# An antibody Fv against an anti-sigma factor antagonist

The binder, an antibody Fv, covered a mostly helical surface of an anti-sigma factor antagonist from Pseudomonadota, where small and hydrophobic residues were flanked by charged ones. Nothing was tested experimentally: all structures and binding effects were computed.

Target sequence: MMQVDVRDDAGIVLIEPTGDIDGKTAPDFQDQVLVRVQPGARIVLNLARVPFMSSAGLRSMLLIYREAKSRGAKVVLAQVNKDIRGSMSATGFLSFFVVCDSVQDGMREAGG

Starting Fv: VH: QVQLLESGAELARPGASVKLSCKASGYTFTDLSMQWVRQRPGQGLEWIGAIHPEFGVPRYSQKFKGKATLTADTSSSTASMQLSSLASEDSAVYYCARMNKAMDYWGQGTSVTVSS VL: DIQMTQSPSSLSASLGGKVTITCKANQDVYEVLAWYQHKPGKGPRLLIYYATNLQSGISSRFSGSGSGRDYSFSISNLEPEDAATYYCLQHMSIPLTFGGGTKLEIK

Modelled complex:
């Protein structure tokens, strides 16, 4: 079970996982995010406490993107470290998301 | 119109280094990662690595770690690849390509020939 | 690493005909697969992205299908300009990997 903190802030759901997203944790991470991907949802996924994301994590990000697109939900990423950005950009997945340097910027982007 | 313009052919001695460049135009350079791919004579396409010009740490195929070094210069919209410690096996055509939904635009290729 | 097995390695076909090329992955790639045309002296050209989507400006004579590990690419109503080498690419996982290529000759 992966620690994932969730709160609602002004109609925007802030999701903050802690720890590596790998083959052991990605299914739980994915399930906890997907239950919040409701029609029209506005989500900030703050990766500040995620040091590493494996291929399983990248697969989870693809599925999150597809569900969000299908439901008209918006998922903004915040505080994605350079290692994870490298992996996501190499596969082309980074362009699915708006990526912000701060949660505050992420909240503004998701609310807009 | 999106265009990736690669630097000219290189002839090098074994043990030397070369730096290949890929100048992007027709889109915002910092939006998308740049990919590098090679083709050795009589062989298929091989992925070398990728770099996002602004935010990303370069990624490499394990085969090319220590061989290739990827950089990007946002002021000139140019991605570069340095190939070090050249050997005859490094003789190939090298392509840059941007990653959007796929590698949708490619450079024309740069030929590198390593000979004694 | 994901290995892409592309078949056949070469084929010949007649003008106006149809050909089909396949790529099989050794694990799921979730339709994150593209098809390219490559002619000597030029950079590869993207034909199909995400397994089934026709790239803008590409003839509808080109098509792609598949899911999971098994993908197919077809060219209908073959034209002389279709003589080229064709490659699939998976970009679901690093390292990105190409199929071995299929050289198409038009008789």
């Amino acid at each position: 079970m992966m620690q994932v903190d969730v709160r609602d802030d002004a109609g925007i759901v802030l999701i903050e996982p802690t720890g590596d997203i790998d083959g052991k944790t990605a299914p739980d991470f994915q399930d906890q995010v997907l239950v919040r991907v409701q029609p029209g949802a506005r989500i900030v996924l703050n990766l500040a406490r995620v040091p590493f994301m494996s291929s399983a994590g990248l697969r989870s990000m693809l599925l999150i993107y597809r569900e969000a697109k299908s439901r008209g939900a918006k998922v903004v990423l915040a505080q994605v470290n350079k290692d994870i950005r490298g992996s996501m950009s190499a596969t082309g997945f980074l362009s699915f998301f708006v990526v912000c340097d701060s949660v505050q910027d992420g909240m503004r982007e998701a609310g807009g | 119109q999106v265009q990736l313009l690669e630097s000219g052919a290189e002839l090098a001695r074994p043990g030397a280094s070369v730096k290949l460049s890929c100048k992007a135009s027709g889109y915002t350079f910092t939006d998308l990662s740049m990919q590098w791919v090679r083709q050795r004579p009589g062989q298929g396409l091989e992925w070398i690595g990728a770099i996002h010009p602004e935010f990303g740490v370069p990624r490499y195929s394990q085969k090319f770690k220590g061989k290739a070094t990827l950089t990007a210069d946002t002021s000139s919209s140019t991605a570069s690849m340095q190939l070090s410690s050249l050997a005859s096996e490094d003789s190939a055509v090298y392509y840059c390509a941007r990653m959007n939904k796929a590698m949708d635009y490619w450079g024309q290729g740069t030929s590198v020939t390593v000979s004694s | 690493d994901i290995q892409m097995t592309q078949s056949p390695s070469s084929l010949s076909a007649s003008l106006g005909g149809k050909v089909t090329i396949t790529c099989k992955a050794n694990q799921d790639v979730y339709e994150v697969l593209a098809w390219y045309q490559h002619k000597p002296g030029k950079g590869p050209r993207l034909l199909i992205y995400y397994a089934t989507n026709l790239q803008s400006g590409i003839s509808s004579r080109f098509s792609g299908s598949g899911s999971g590990r098994d993908y197919s690419f077809s060219i209908s109503n073959l034209e002389p300009e279709d003589a080229a080498t064709y490659y699939c690419l998976q970009h679901m996982s690093i390292p990105l990997t190409f199929g071995g290529g299929t050289k198409l000759e038009i008789k």

Numbering is sequential along each chain. Initially, the heavy chain lay over target K82 to G92, while the light chain reached target L58, R59, R66, F93 and F96, and both met target S87, A90 and T91. Each mutant was compared with the parent, the best design at that point.

## The CDR2 loops and light-chain CDR3

Against the parent, the mutant combining heavy-chain G56F/R59I with light-chain Y50D/I94S lost heavily on predicted affinity. Heavy-chain R59 had formed a salt bridge with target D83, and G56 had grazed target K82 and G86. Light-chain Y50 had rested on target F96, and I94 on S87 and A90. The mutant could not be placed reliably, and no single substitution could be blamed.

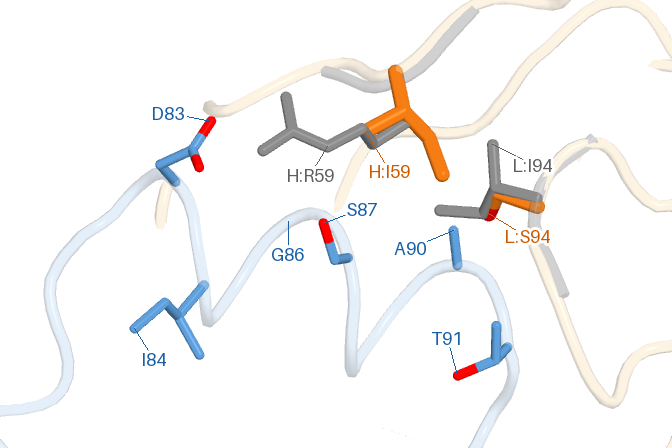
Heavy-chain R59I and light-chain I94S overlaid on the parent's pose near target D83, S87 and A90, with old side chains gray, new ones orange and target residues blue. Dashes in these pictures mark polar contacts in a single prediction; only those that persist from model to model count as bonds in the text.

In this binder, light-chain S93N sharply reduced predicted binding. The CDR3 serine had only brushed target S55 and T91, and the mutant gave no dependable structure, so the contacts left the loss unexplained.

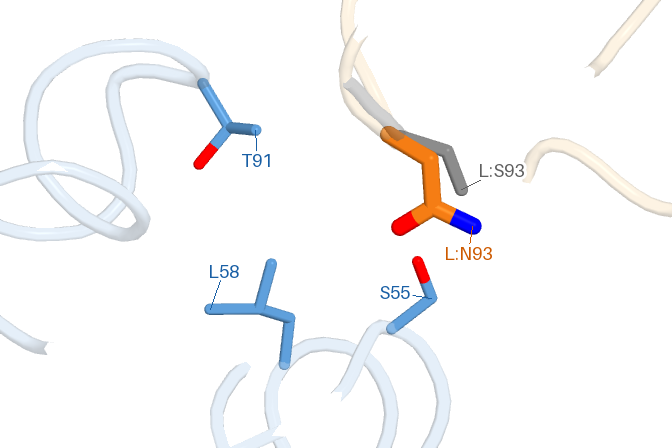
Light-chain S93N overlaid on the parent's pose, with target S55, L58 and T91.

The computed verdict on heavy-chain E54K was improved binding, and this mutant became the parent. Neither side chain at this CDR2 position made lasting contact with the target. The charge reversal may have acted at longer range or through the loop's shape.

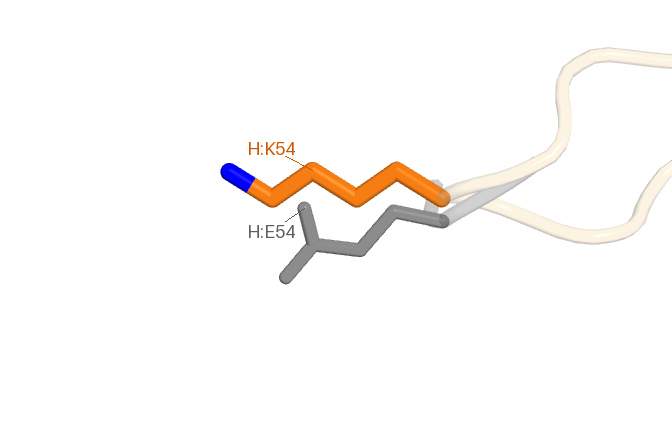
Heavy-chain E54K, with no target residue close enough to be drawn.

## The surface from target S89 to F96

Heavy-chain S33R amounted to a large loss for predicted binding. The CDR1 serine had sat against target S89 and hydrogen-bonded to its backbone. No trustworthy pose emerged for arginine, which was probably too long for so close an approach.

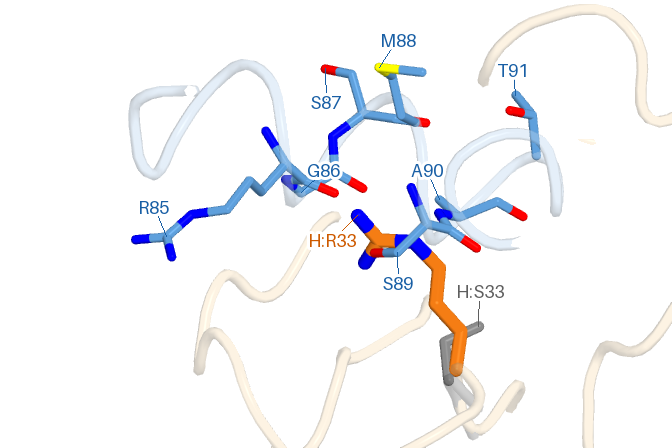
Heavy-chain S33R overlaid on the parent's pose, with target R85 to T91.

Relative to the parent, light-chain V32W lost on predicted affinity. The CDR1 valine had touched target F93; tryptophan also reached L62 and F96 and hydrogen-bonded to the T91 backbone. Other contacts formed nearby, but hydrogen bonds from heavy-chain R59 to target S87 and from light-chain Y30 to target R66 disappeared. The bulky ring may have enlarged one patch by shifting the overall fit.

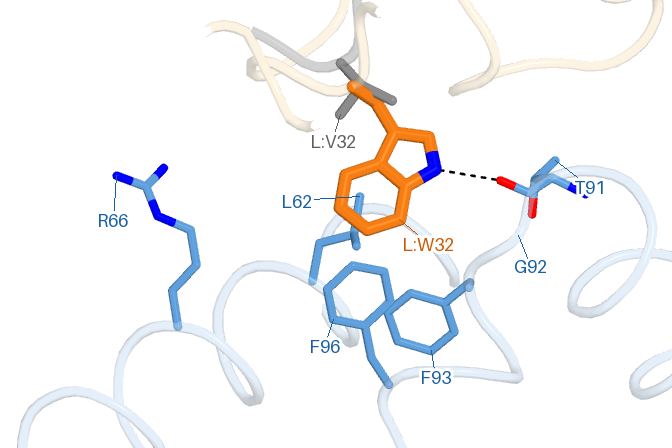
Light-chain V32W among target L62, T91, F93 and F96.

Heavy-chain S33T reduced modelled binding. Threonine kept the serine's packing and hydrogen bond at target S89, but heavy-chain M99 lost contact with target G92. Even an added methyl group appeared to crowd this site.

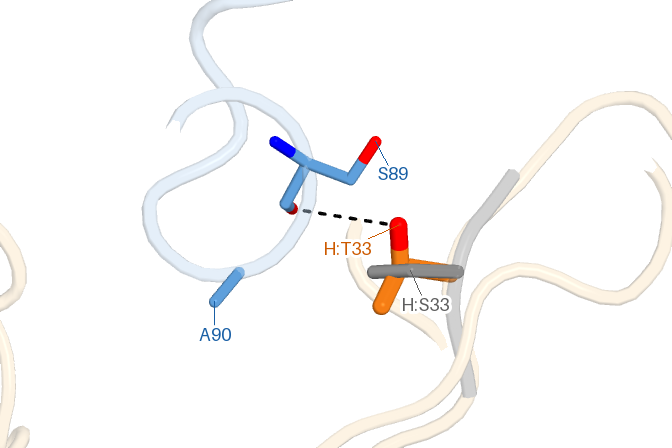
Heavy-chain S33T beside target S89 and A90.

## The light-chain edge at target S55 and R59

For light-chain S93L, the prediction was unchanged binding, and the parent was kept. In this parent the serine hydrogen-bonded to target S55, and leucine replaced that bond with packing. Since leucine fitted, size alone was unlikely to explain the earlier asparagine result.

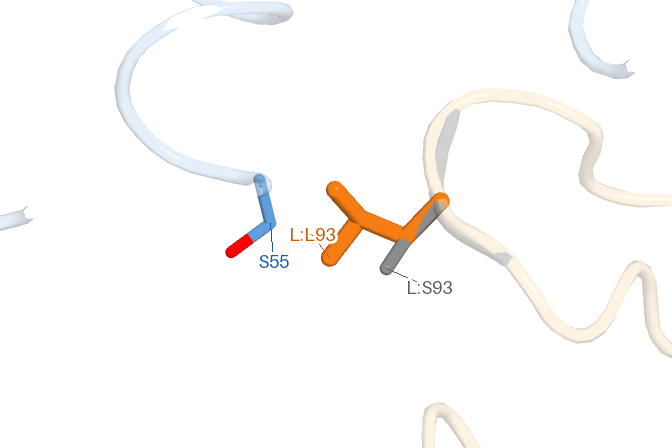
Light-chain S93L beside target S55.

Light-chain Y30D was neutral for predicted binding and was not adopted. The CDR1 tyrosine had lain against target R59, whereas aspartate formed a salt bridge with it; the backbone hydrogen bond to target R66 persisted. Ring packing and charge pairing seemed to be roughly equivalent here.

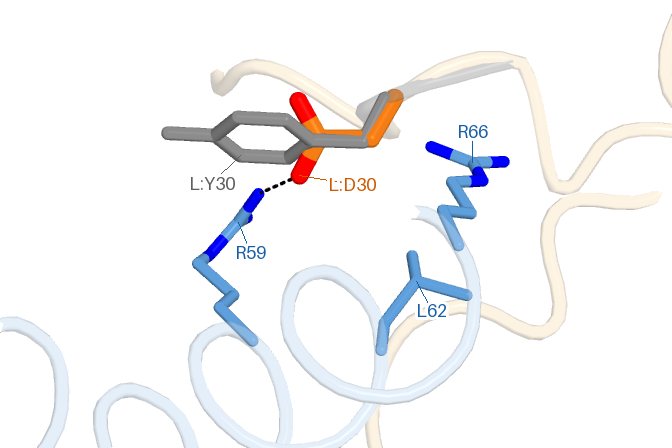
Light-chain Y30D with target R59, L62 and R66.

## Heavy-chain CDR2 at target K82 and R85

Against the parent, heavy-chain H52D won on predicted affinity and was carried forward. Histidine had touched target S89, while aspartate lay against target R85 and formed a salt bridge. The heavy-chain T30 backbone gained a hydrogen bond to R85, and heavy-chain K54 also settled against it despite their like charges. Heavy-chain F55 lost contact with target L94. The carboxylate plausibly held the arginine where neighboring residues could engage it.

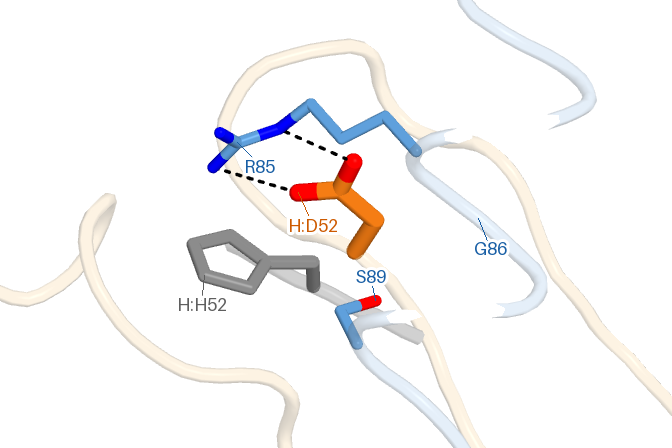
Heavy-chain H52D with target R85, G86 and S89.

Together, heavy-chain F55H/V57T/N100K and light-chain Q55E boosted predicted binding, giving a new parent. Heavy-chain H55 kept the phenylalanine's contact with target K82 but not with R85, and T57 only skimmed K82, against which valine had packed. Heavy-chain position 100 stayed at the fringe of target G92 and S95, and light-chain position 55 remained out of contact. More polar side chains may have suited the charged rim, but the contacts did not explain the gain, and no substitution was tested alone.

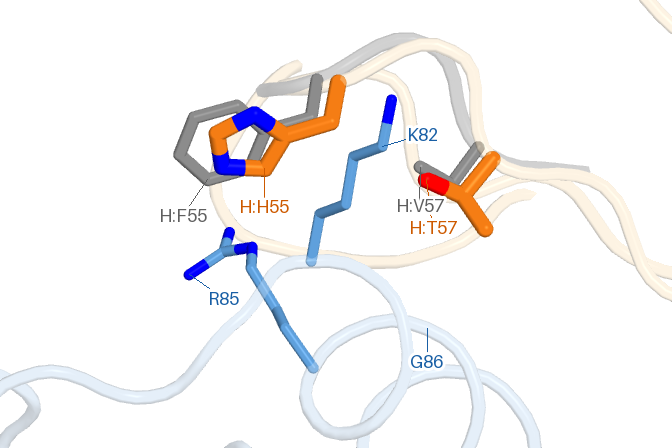
Heavy-chain F55H/V57T with target K82, R85 and G86.

## The light-chain tyrosines

The computed result for light-chain Y30E was unchanged binding, so tyrosine stayed. Glutamate kept the tyrosine's contacts, added packing with target L62 and formed salt bridges with target R59 and R66. The light-chain D28 backbone also bonded to target R59. As with aspartate, the cost of drawing charges out of water may have offset the pairing.

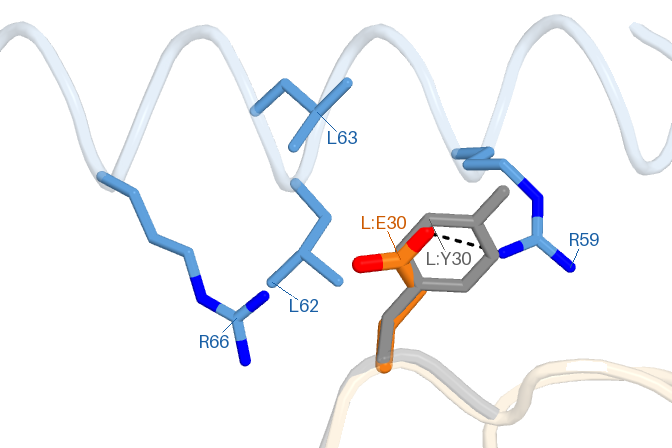
Light-chain Y30E with target R59, L62, L63 and R66.

Light-chain Y50F was of no consequence for predicted binding and was not retained. Both rings rested against target F96, suggesting that the hydroxyl of this CDR2 tyrosine contributed little.

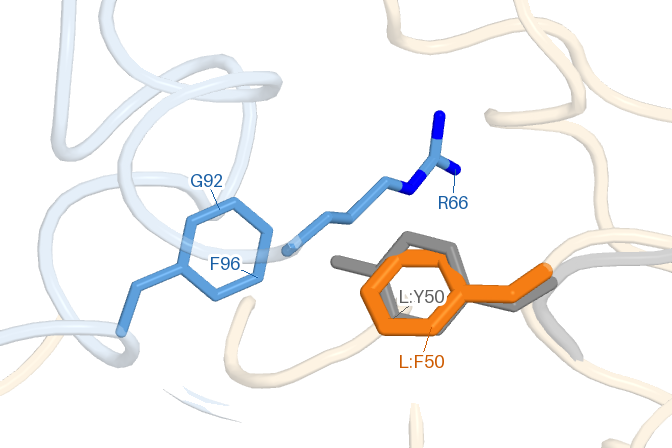
Light-chain Y50F with target R66, G92 and F96.

## The central helix, target D83 to T91

Compared with the parent, heavy-chain S33A/H55D/K100R/K101L lost on predicted affinity. Alanine still touched target S89 but could not hydrogen-bond to its backbone, and D55 kept the contact with target K82. In heavy-chain CDR3, where both lysines had been marginal, R100 made a backbone hydrogen bond to target S95 and L101 reached target F96. These and new hydrogen bonds elsewhere did not compensate. Losing the serine hydroxyl was a possible cause, though it was not isolated.

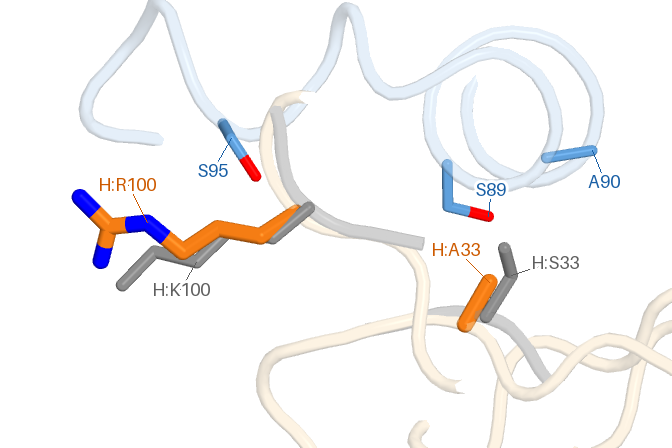
Heavy-chain S33A/K100R with target S89, A90 and S95.

Heavy-chain S33F greatly reduced predicted binding. The ring spread across target G86, S89 and A90, but the serine's hydrogen bond was gone. Heavy-chain Q35 and A50 lost their hold on target A90, and heavy-chain T30 its bond to target R85. Despite new light-chain polar contacts, the ring appeared to wedge the heavy chain away from the helix, in keeping with the other enlargements at this position.

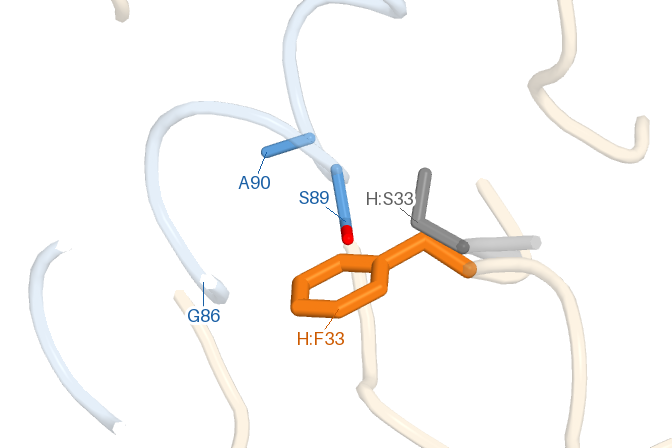
Heavy-chain S33F against target G86, S89 and A90.

The prediction for heavy-chain R59T was unchanged binding, and the parent stood. The CDR2 arginine had paired with target D83, hydrogen-bonded to S87 and touched G86. Threonine merely grazed target G86 and A90, and light-chain I94 lost contact with A90. The arginine's polar network evidently offered little net benefit, perhaps because water could replace it.

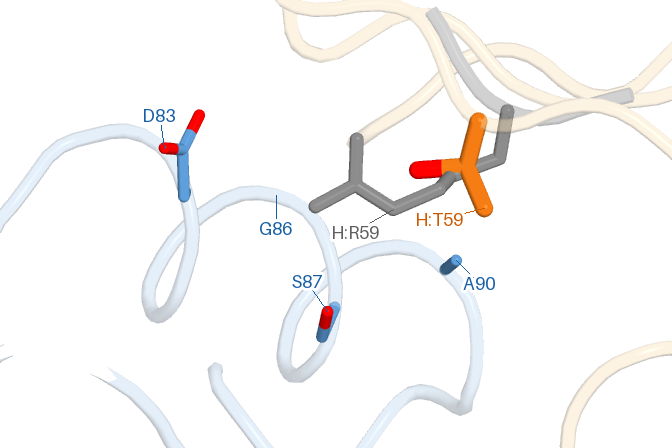
Heavy-chain R59T with target D83, G86, S87 and A90.

Heavy-chain K54M with light-chain V32Q/I94R/L96F represented a large loss for predicted binding. Heavy-chain M54 scarcely reached target R85, and heavy-chain D52 no longer packed against it. Light-chain Q32 traded target F93 for L62. Light-chain R94 loosened the isoleucine's grip on target S87, A90 and T91, while light-chain F96 pressed against A90 and T91, where leucine had hardly reached. Putting polar groups at nonpolar contacts may have been costly, but the effects could not be separated.

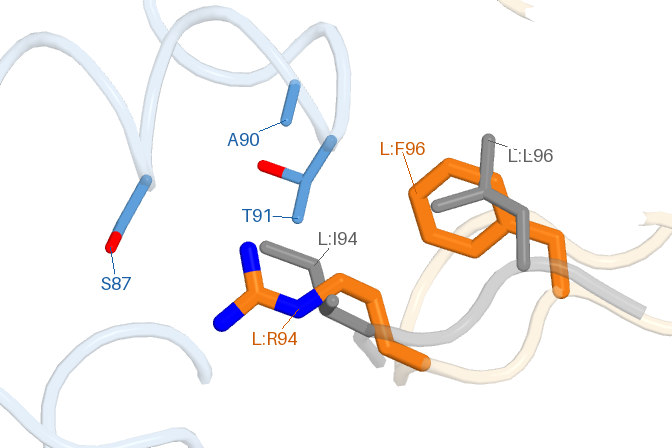
Light-chain I94R/L96F with target S87, A90 and T91.

Against the parent, heavy-chain R59H tied on predicted affinity and was not adopted. Histidine retained the contact with target G86 and the hydrogen bond to S87, but not the bonds to D83. Like threonine, it suggested that this salt bridge was dispensable.

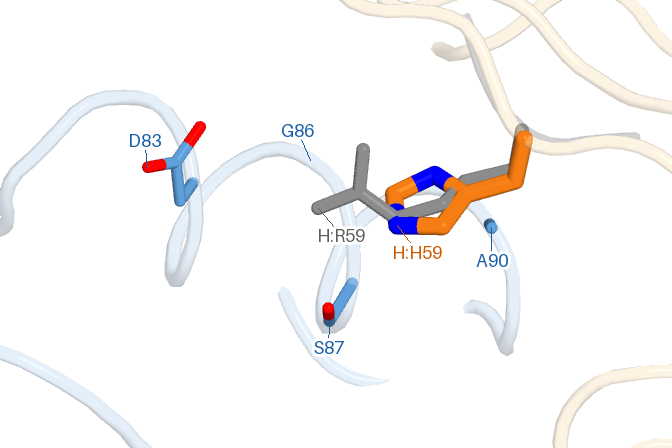
Heavy-chain R59H with target D83, G86, S87 and A90.

## The complete interface

The best design carried heavy-chain H52D/E54K/F55H/V57T/N100K and light-chain Q55E. It was predicted to bind far better than the starting Fv, with a confidently modelled interface.

Final Fv: VH: QVQLLESGAELARPGASVKLSCKASGYTFTDLSMQWVRQRPGQGLEWIGAIDPKHGTPRYSQKFKGKATLTADTSSSTASMQLSSLASEDSAVYYCARMKKAMDYWGQGTSVTVSS VL: DIQMTQSPSSLSASLGGKVTITCKANQDVYEVLAWYQHKPGKGPRLLIYYATNLESGISSRFSGSGSGRDYSFSISNLEPEDAATYYCLQHMSIPLTFGGGTKLEIK

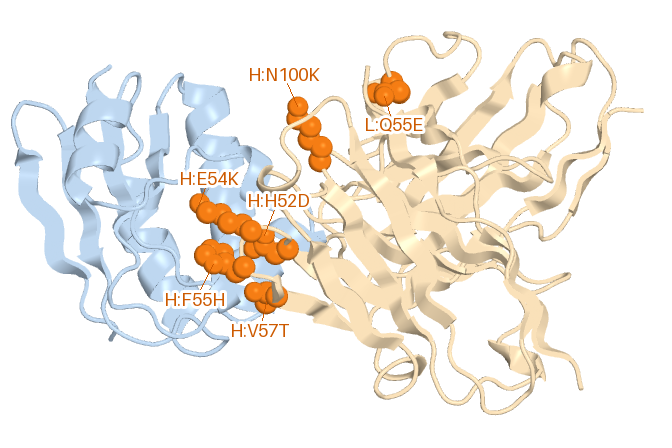
The final complex, with the target pale blue, the binder pale orange and side chains that differ from the start as orange spheres.

The predictions favored a close fit around target S89 to G92. Heavy-chain S33 and Q35 and light-chain H91 hydrogen-bonded to the target backbone there, supported by packing from heavy-chain A50 and M99 and light-chain I94. Serine was preferred at heavy-chain position 33 over every larger residue tried. Target R85 was best met by aspartate at heavy-chain position 52, and lysine had outperformed glutamate at position 54. The hydrophobic patch of target L58, F93 and F96 was served by light-chain M92, a compact V32 and an aromatic ring at position 50.

Light-chain position 30 and heavy-chain position 59 were permissive: adding salt bridges at the former or removing one at the latter left predicted binding about the same. The predictions argued against bulk at heavy-chain position 33, tryptophan at light-chain position 32 and asparagine at light-chain position 93. They also favored keeping light-chain I94, although its replacements were seen only in combination. Overall, they rewarded preserving the central fit over simply adding contacts.